# Side-chain swaps in a nanobody designed against an actinomycete PH domain-containing protein

## The starting design

The target was a PH domain-containing protein from Actinomycetes, possibly represented here by a single domain. The binder was a 126-residue nanobody (VHH). All structures and changes in binding were computed, not measured.

Target sequence: MKQKLHDALVTIATPLLNPGETPAATGRARVGKVSIARNAALAAASMVLSGGTVGMYAMNKAYYVLLTSERLLLLEAHWLTARPTAKIVGDIPRALLSIEDVKRAVMTSVTLSISGEDKGLLLKYPTFDREGAELLLKAFGVAPSLTN

Starting nanobody: QVQLVESGGGLVQPGGSLRLSCAASGSISSISLMGWYRQAPGKQRELVAHITLSGSTNYADSVKGRFTISRDNAKNTVYLQMNSLKPEDTAVYYCNEQGYKFNWETFRTSRLYTSWGQGTQVTVSS

Residues are numbered sequentially along each chain, not by an antibody scheme.

The nanobody's CDR3 loop lay along the target strand running from Val89 to Pro93, where binder Phe107 and Thr109 formed backbone hydrogen bonds with target Asp91. The Phe107 ring rested against target Leu74 and Leu121, and binder Arg108 hydrogen-bonded to the backbone of target Ile88. Earlier in CDR3, Tyr100 met target Pro93 and Leu96, Phe102 met Ile92 and Ile114, and Trp104 covered a patch that included Lys33, Glu117 and Lys119. CDR1 and CDR2 approached the short target helix at Arg94 to Leu96 and the loop at Ser115 to Glu117.

Each mutant was built from, and compared with, the best design available at that point, called the parent.

## CDR1 and the early part of CDR3

The first mutant carried asparagine in place of binder Ser30 and methionine in place of Tyr100. Its predicted binding strength was lower than the parent's. Ser30, in CDR1, had only grazed target Gly116, whereas Tyr100 had lain against target Pro93 and Leu96. The mutant could not be placed reliably on the target, so its new contacts were unknown, and this result alone implicated neither swap specifically. The starting design remained the parent.

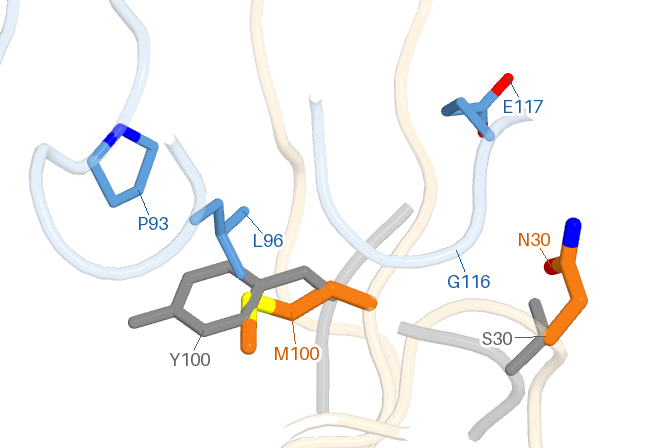
Asparagine at binder position 30 and methionine at 100 near target Pro93, Leu96, Gly116 and Glu117, with old side chains gray, new ones orange and target residues blue. These views use one predicted model apiece and draw its polar contacts as dashes; some don't hold up in repeat predictions, and the text doesn't count them.

Binding was next computed for methionine in place of Tyr100 alone, which hurt it. Again no dependable bound structure emerged, showing that this swap was enough to cause a loss without Asn30. A flat ring sits well against proline, and the flexible methionine may have been a poor substitute over target Pro93 and Leu96. The swap was dropped.

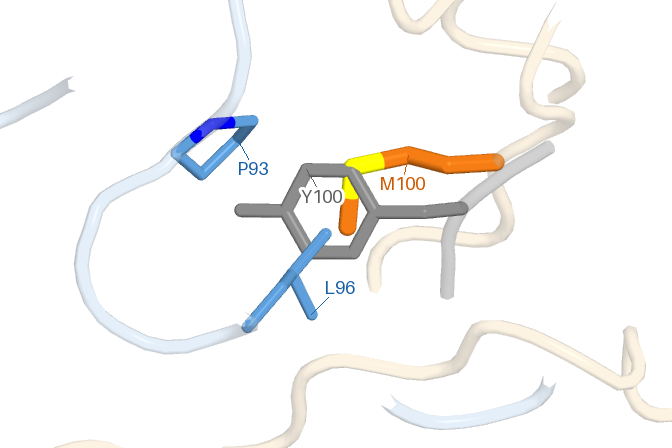
Methionine in place of binder Tyr100, with target Pro93 and Leu96.

With arginine in place of binder Tyr100 and methionine in place of Phe102, predicted binding to the target improved. Arg100 kept the contact with target Pro93, though not with Leu96. Met102 retained the contacts of phenylalanine with target Ile92 and Ile114 and also reached Glu117. Arginine has a flat end group that methionine lacks, which may have suited position 100, but the two swaps were never separated and neither could be credited alone.

The wider interface also shifted. Binder Leu33 moved from target Ala95 to Pro93, and framework residues Gln44 and Leu47 met target Pro19 and Glu70, respectively. Binder Ser56 lost its hydrogen bond to target Ser98, and Thr109 lost one to the Asp91 backbone. This double mutant became the parent.

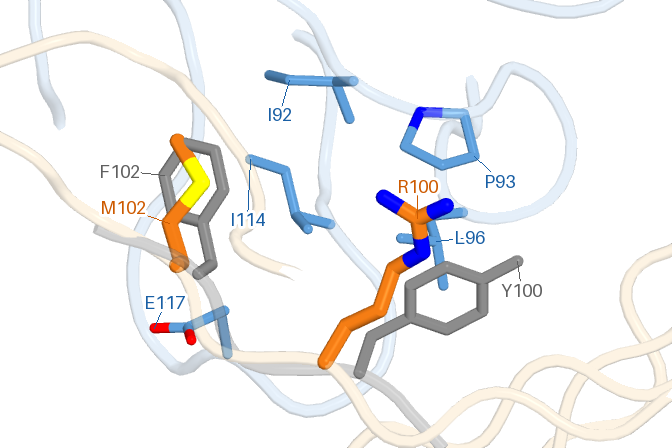
Arginine at binder position 100 and methionine at 102, with target Ile92, Pro93, Leu96, Ile114 and Glu117.

## The CDR3 strand pairing and CDR2

The mutant with histidine in place of binder Arg108 had a higher predicted binding strength than the parent. Histidine preserved the hydrogen bond to the target Ile88 backbone and the contacts with Ile88 and Gly90, and added contacts with Val89 and Asp91. On either side of it, binder Phe107 gained a backbone hydrogen bond with target Val89, and Thr109 recovered its bond to Asp91. The compact ring may have let CDR3 lie closer along the target strand in this parent. His108 was carried forward.

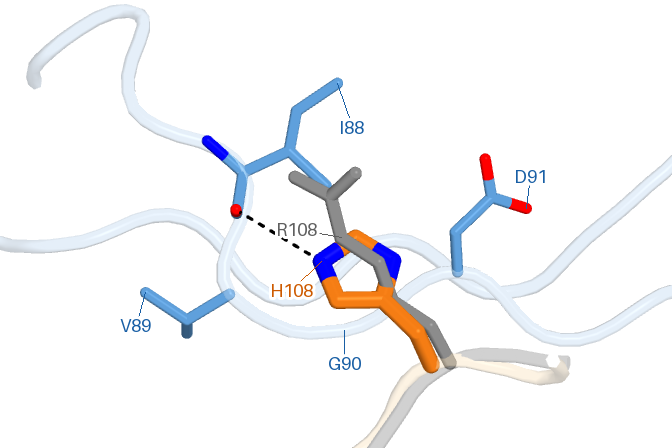
Histidine in place of binder Arg108, beside target Ile88, Val89, Gly90 and Asp91.

Asparagine in place of binder Thr106 neither helped nor hurt modelled binding appreciably. Both side chains only brushed target Val89, so exchanging one small polar residue for another probably had little to disturb. The parent kept Thr106.

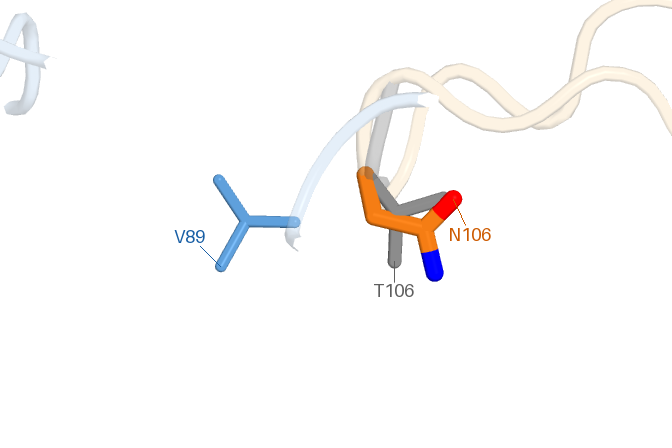
Asparagine in place of binder Thr106, near target Val89.

Under tryptophan in place of binder Phe107, predicted binding was impaired. The larger ring kept the contacts with target Val31, Leu74 and Leu121 and extended to Gly32 and Lys33. However, the backbone bond to target Val89 was lost, as were the bond from binder His108 to target Ile88 and the contact of binder Thr52 with target Leu96. The extra bulk may have eased CDR3 away from the strand, at a cost that broader side-chain contact did not repay. Phe107 was retained.

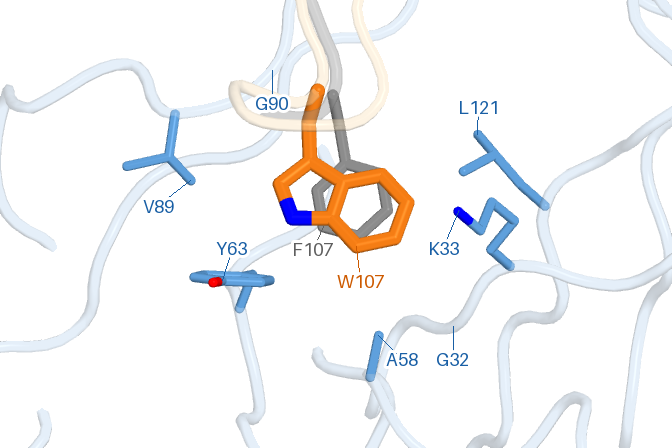
Tryptophan in place of binder Phe107, among target Gly32, Lys33, Tyr63, Val89, Gly90 and Leu121.

Another mutant combined leucine in place of binder Thr52 with serine in place of Thr106. Its computed binding strength fell far below the parent's, and its position on the target was uncertain. Thr52, in CDR2, had sat against Ala95 and Leu96 of the target helix, while Thr106 had made only marginal contact with Val89. Since position 106 had tolerated asparagine, crowding of the helix by leucine was the likelier cause, although neither swap was tested alone. Both were discarded.

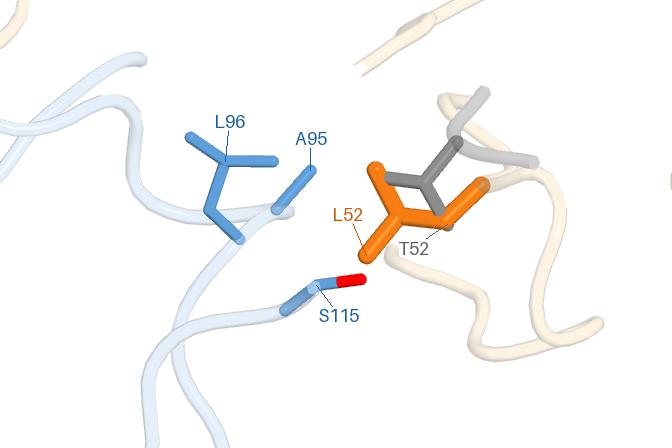
Leucine in place of binder Thr52, with target Ala95, Leu96 and Ser115.

## CDR1 and the length of CDR3

Binding was modelled for arginine in place of binder Ile31, which helped it. Isoleucine had rested against target Leu96, Gly116 and Glu117. Arginine instead formed a salt bridge with Glu117 and a hydrogen bond to the Gly116 backbone. An exposed loop offering a carboxylate and backbone carbonyls plausibly suited a positively charged donor better than a hydrocarbon. The gain came despite loss of the backbone bond between binder Phe107 and target Val89, and Arg31 joined the parent.

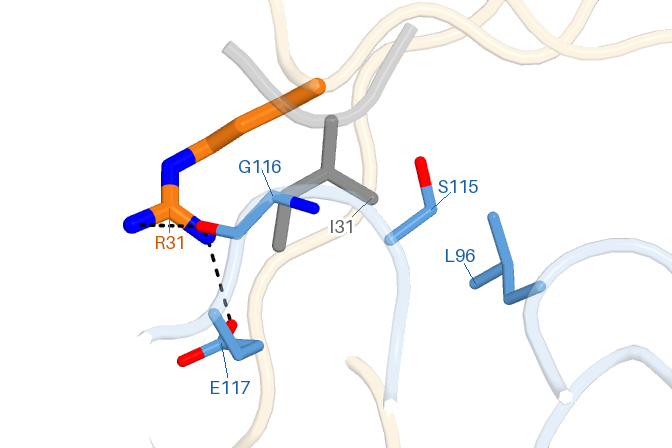
Arginine in place of binder Ile31, with target Leu96, Ser115, Gly116 and Glu117.

With lysine in place of binder Phe107 and tryptophan in place of Thr109, predicted binding was severely impaired. No trustworthy complex was obtained. In the parent, both residues had paired with the backbone of target Asp91, with Phe107 against target Val31, Leu74 and Leu121, and Thr109 against Ile92 and Pro93. A charge in the hydrophobic site or a bulky ring beside the strand could each have been disruptive, and their effects were not separated. The parent was unchanged.

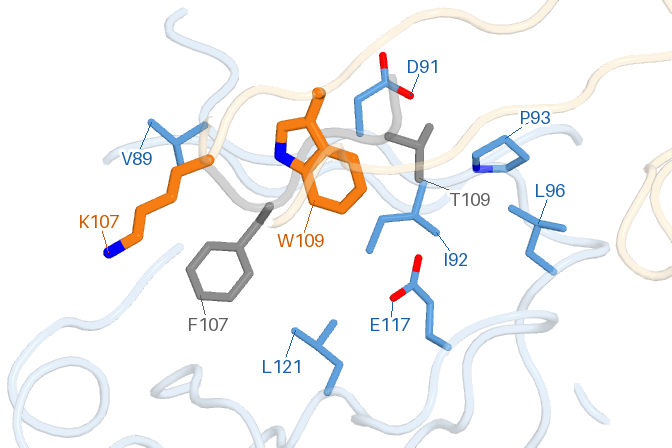
Lysine at binder position 107 and tryptophan at 109, overlaid on the parent's pose, with target Val89, Asp91, Ile92, Pro93, Leu96, Glu117 and Leu121.

For the mutant with glutamate in place of binder Trp104, predicted binding strength exceeded the parent's. Tryptophan had spread across target Lys33, Ile114, Glu117, Lys119, Gly120 and Leu121, and glutamate exchanged all of this for a backbone hydrogen bond to Lys33. Binder Asn103 and Thr106 gained similar bonds to that lysine, and Met102 came into contact with it. Removing the large ring apparently allowed the loop to close around Lys33. The negative charge may also have suited the nearby lysines, although no salt bridge was modelled. Glu104 was kept.

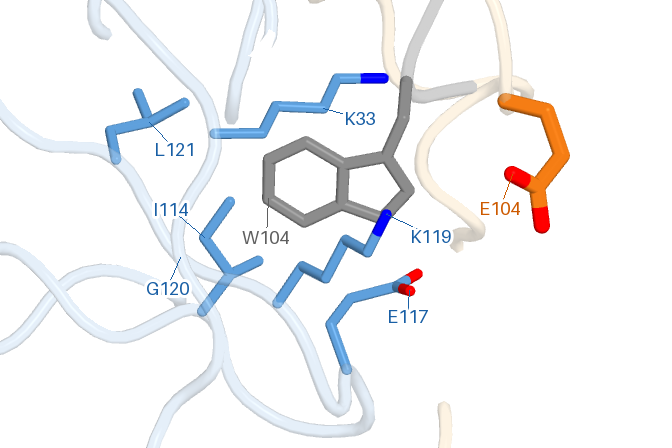
Glutamate in place of binder Trp104, with target Lys33, Ile114, Glu117, Lys119, Gly120 and Leu121.

Binding was then computed for arginine in place of binder His108, a reversion that made little difference. Arginine kept the hydrogen bond to the target Ile88 backbone and the contact with Gly90, but no longer lay against Ile88 or Val89. The earlier advantage of histidine therefore seemed to depend on the rest of the design. His108 stayed in the parent.

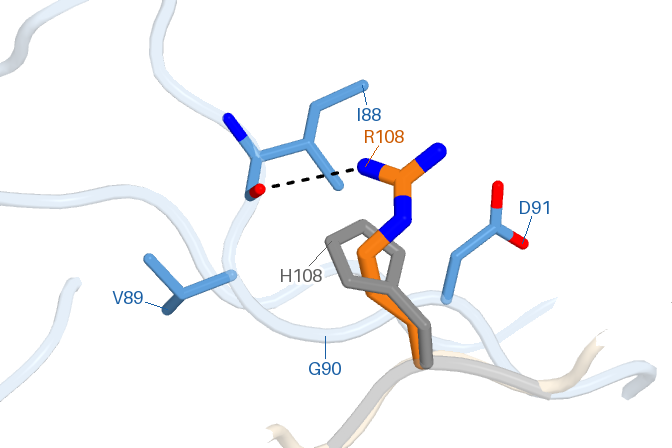
Arginine in place of binder His108, beside target Ile88, Val89, Gly90 and Asp91.

Under phenylalanine in place of binder Asn103, predicted binding dropped sharply. The mutant had no reliable bound arrangement. Asn103 had engaged target Lys33 through the backbone, so side-chain contacts did not explain the loss. Asparagine often supports tight turns, and phenylalanine may have changed the shape of the loop. The swap was rejected.

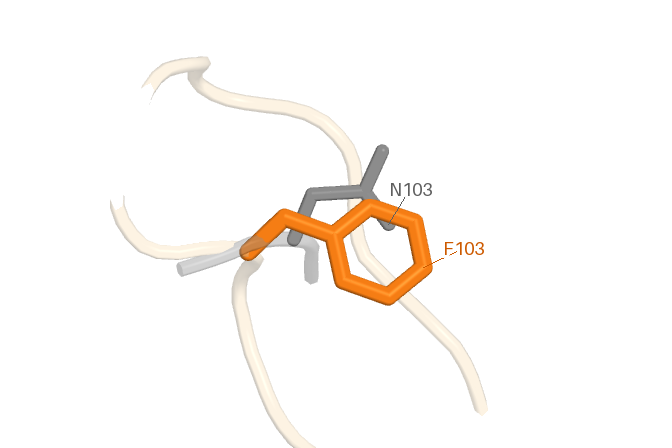
Phenylalanine in place of binder Asn103, with no target residue close enough to be drawn.

## The pocket around binder position 107

The mutant with valine in place of binder Phe107 had a far lower predicted binding strength than the parent. By this stage, Phe107 contacted target Val31, Gly32, Lys33, Tyr63, Leu74 and Leu121, and again paired with the backbones of both Val89 and Asp91. The mutant could not be positioned with confidence. Valine is hydrophobic but was probably too short to fill this pocket, and it was not adopted.

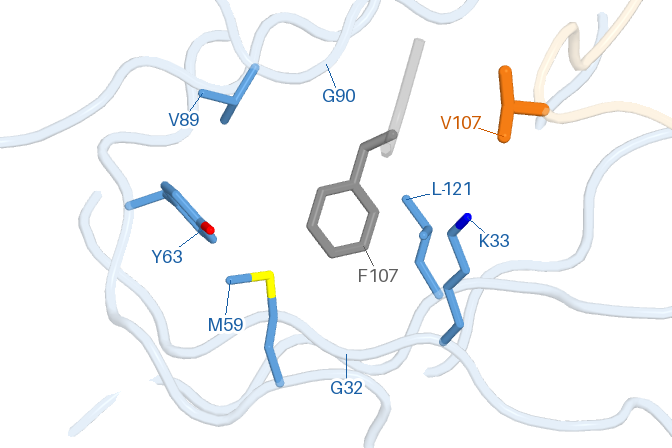
Valine in place of binder Phe107, overlaid on the parent's pose, with target Gly32, Lys33, Tyr63, Val89, Gly90 and Leu121.

Binding was modelled for tyrosine in place of binder Phe107, which hurt it greatly. Tyrosine touched only target Lys33 and Leu121 and made neither backbone bond to the strand. Framework Asp61 also lost its hydrogen bond to target Thr22. The pocket may have had no room or polar partner for the added hydroxyl, displacing the ring and the backbone with it. The parent kept phenylalanine.

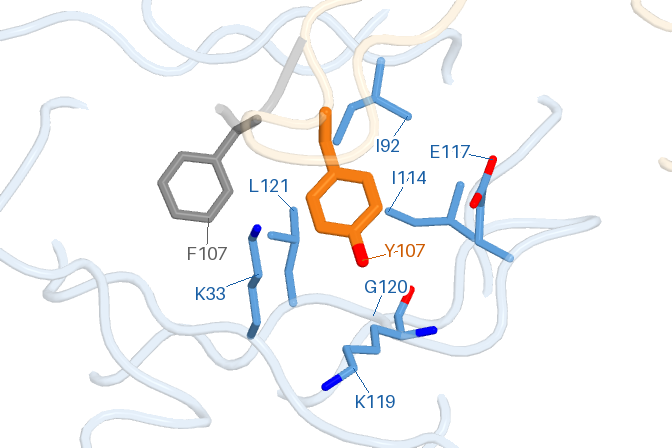
Tyrosine in place of binder Phe107, with target Lys33, Ile92, Ile114, Glu117, Lys119, Gly120 and Leu121.

With arginine in place of binder Glu105 and leucine in place of Phe107, predicted binding was impaired. Position 105 had only slight contact with target Lys33 before and after. Leu107 preserved both backbone bonds, but its side chain reached only target Lys33 and Leu74, and binder Thr52 lost contact with target Leu96. Incomplete filling of the pocket was a plausible cause, though a positive charge near Lys33 could also have contributed. Neither swap was kept.

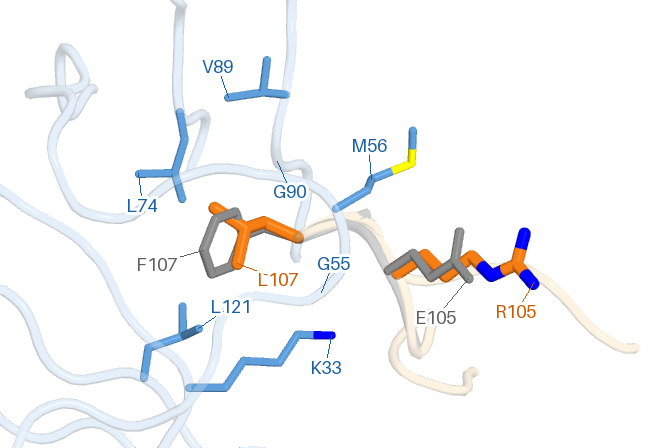
Leucine at binder position 107 and arginine at 105, with target Lys33, Leu74, Val89, Gly90 and Leu121.

## The resulting complex

The best design overall was the Glu104 mutant, which differed from the start by Arg31, Arg100, Met102, Glu104 and His108. It was predicted to bind far better than the starting nanobody, and its interface was modelled with confidence.

Final nanobody: QVQLVESGGGLVQPGGSLRLSCAASGSISSRSLMGWYRQAPGKQRELVAHITLSGSTNYADSVKGRFTISRDNAKNTVYLQMNSLKPEDTAVYYCNEQGRKMNEETFHTSRLYTSWGQGTQVTVSS

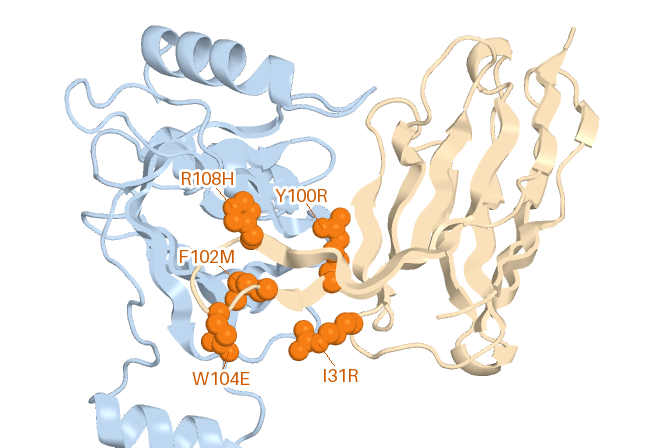
The whole final complex, with the target pale blue, the binder pale orange and the side chains that differ from the start as orange spheres.

## What the target favored

The predictions favored a binder whose residues 107 to 109 paired with the target strand at Ile88 to Asp91, anchored by phenylalanine at 107 in the pocket lined by target Val31, Tyr63, Leu74 and Leu121. Every mutant with a larger, smaller or more polar residue there fared worse. Histidine or arginine served at binder position 108, each bonding to the Ile88 backbone, and threonine at 109 fitted against target Ile92 and Pro93.

Around this core, the models favored arginine at binder position 31, facing target Glu117, and Arg100 together with Met102, lying against target Pro93, Leu96 and Ile114. At 104 they preferred glutamate to tryptophan, with the loop backbone gathered around target Lys33. Position 106 accepted threonine or asparagine.

The swaps to avoid, on these predictions, were any of the tested replacements for Phe107, methionine at 100 and phenylalanine at 103. Larger side chains at binder positions 52 and 109 were also suspect, though each was tested only alongside another swap.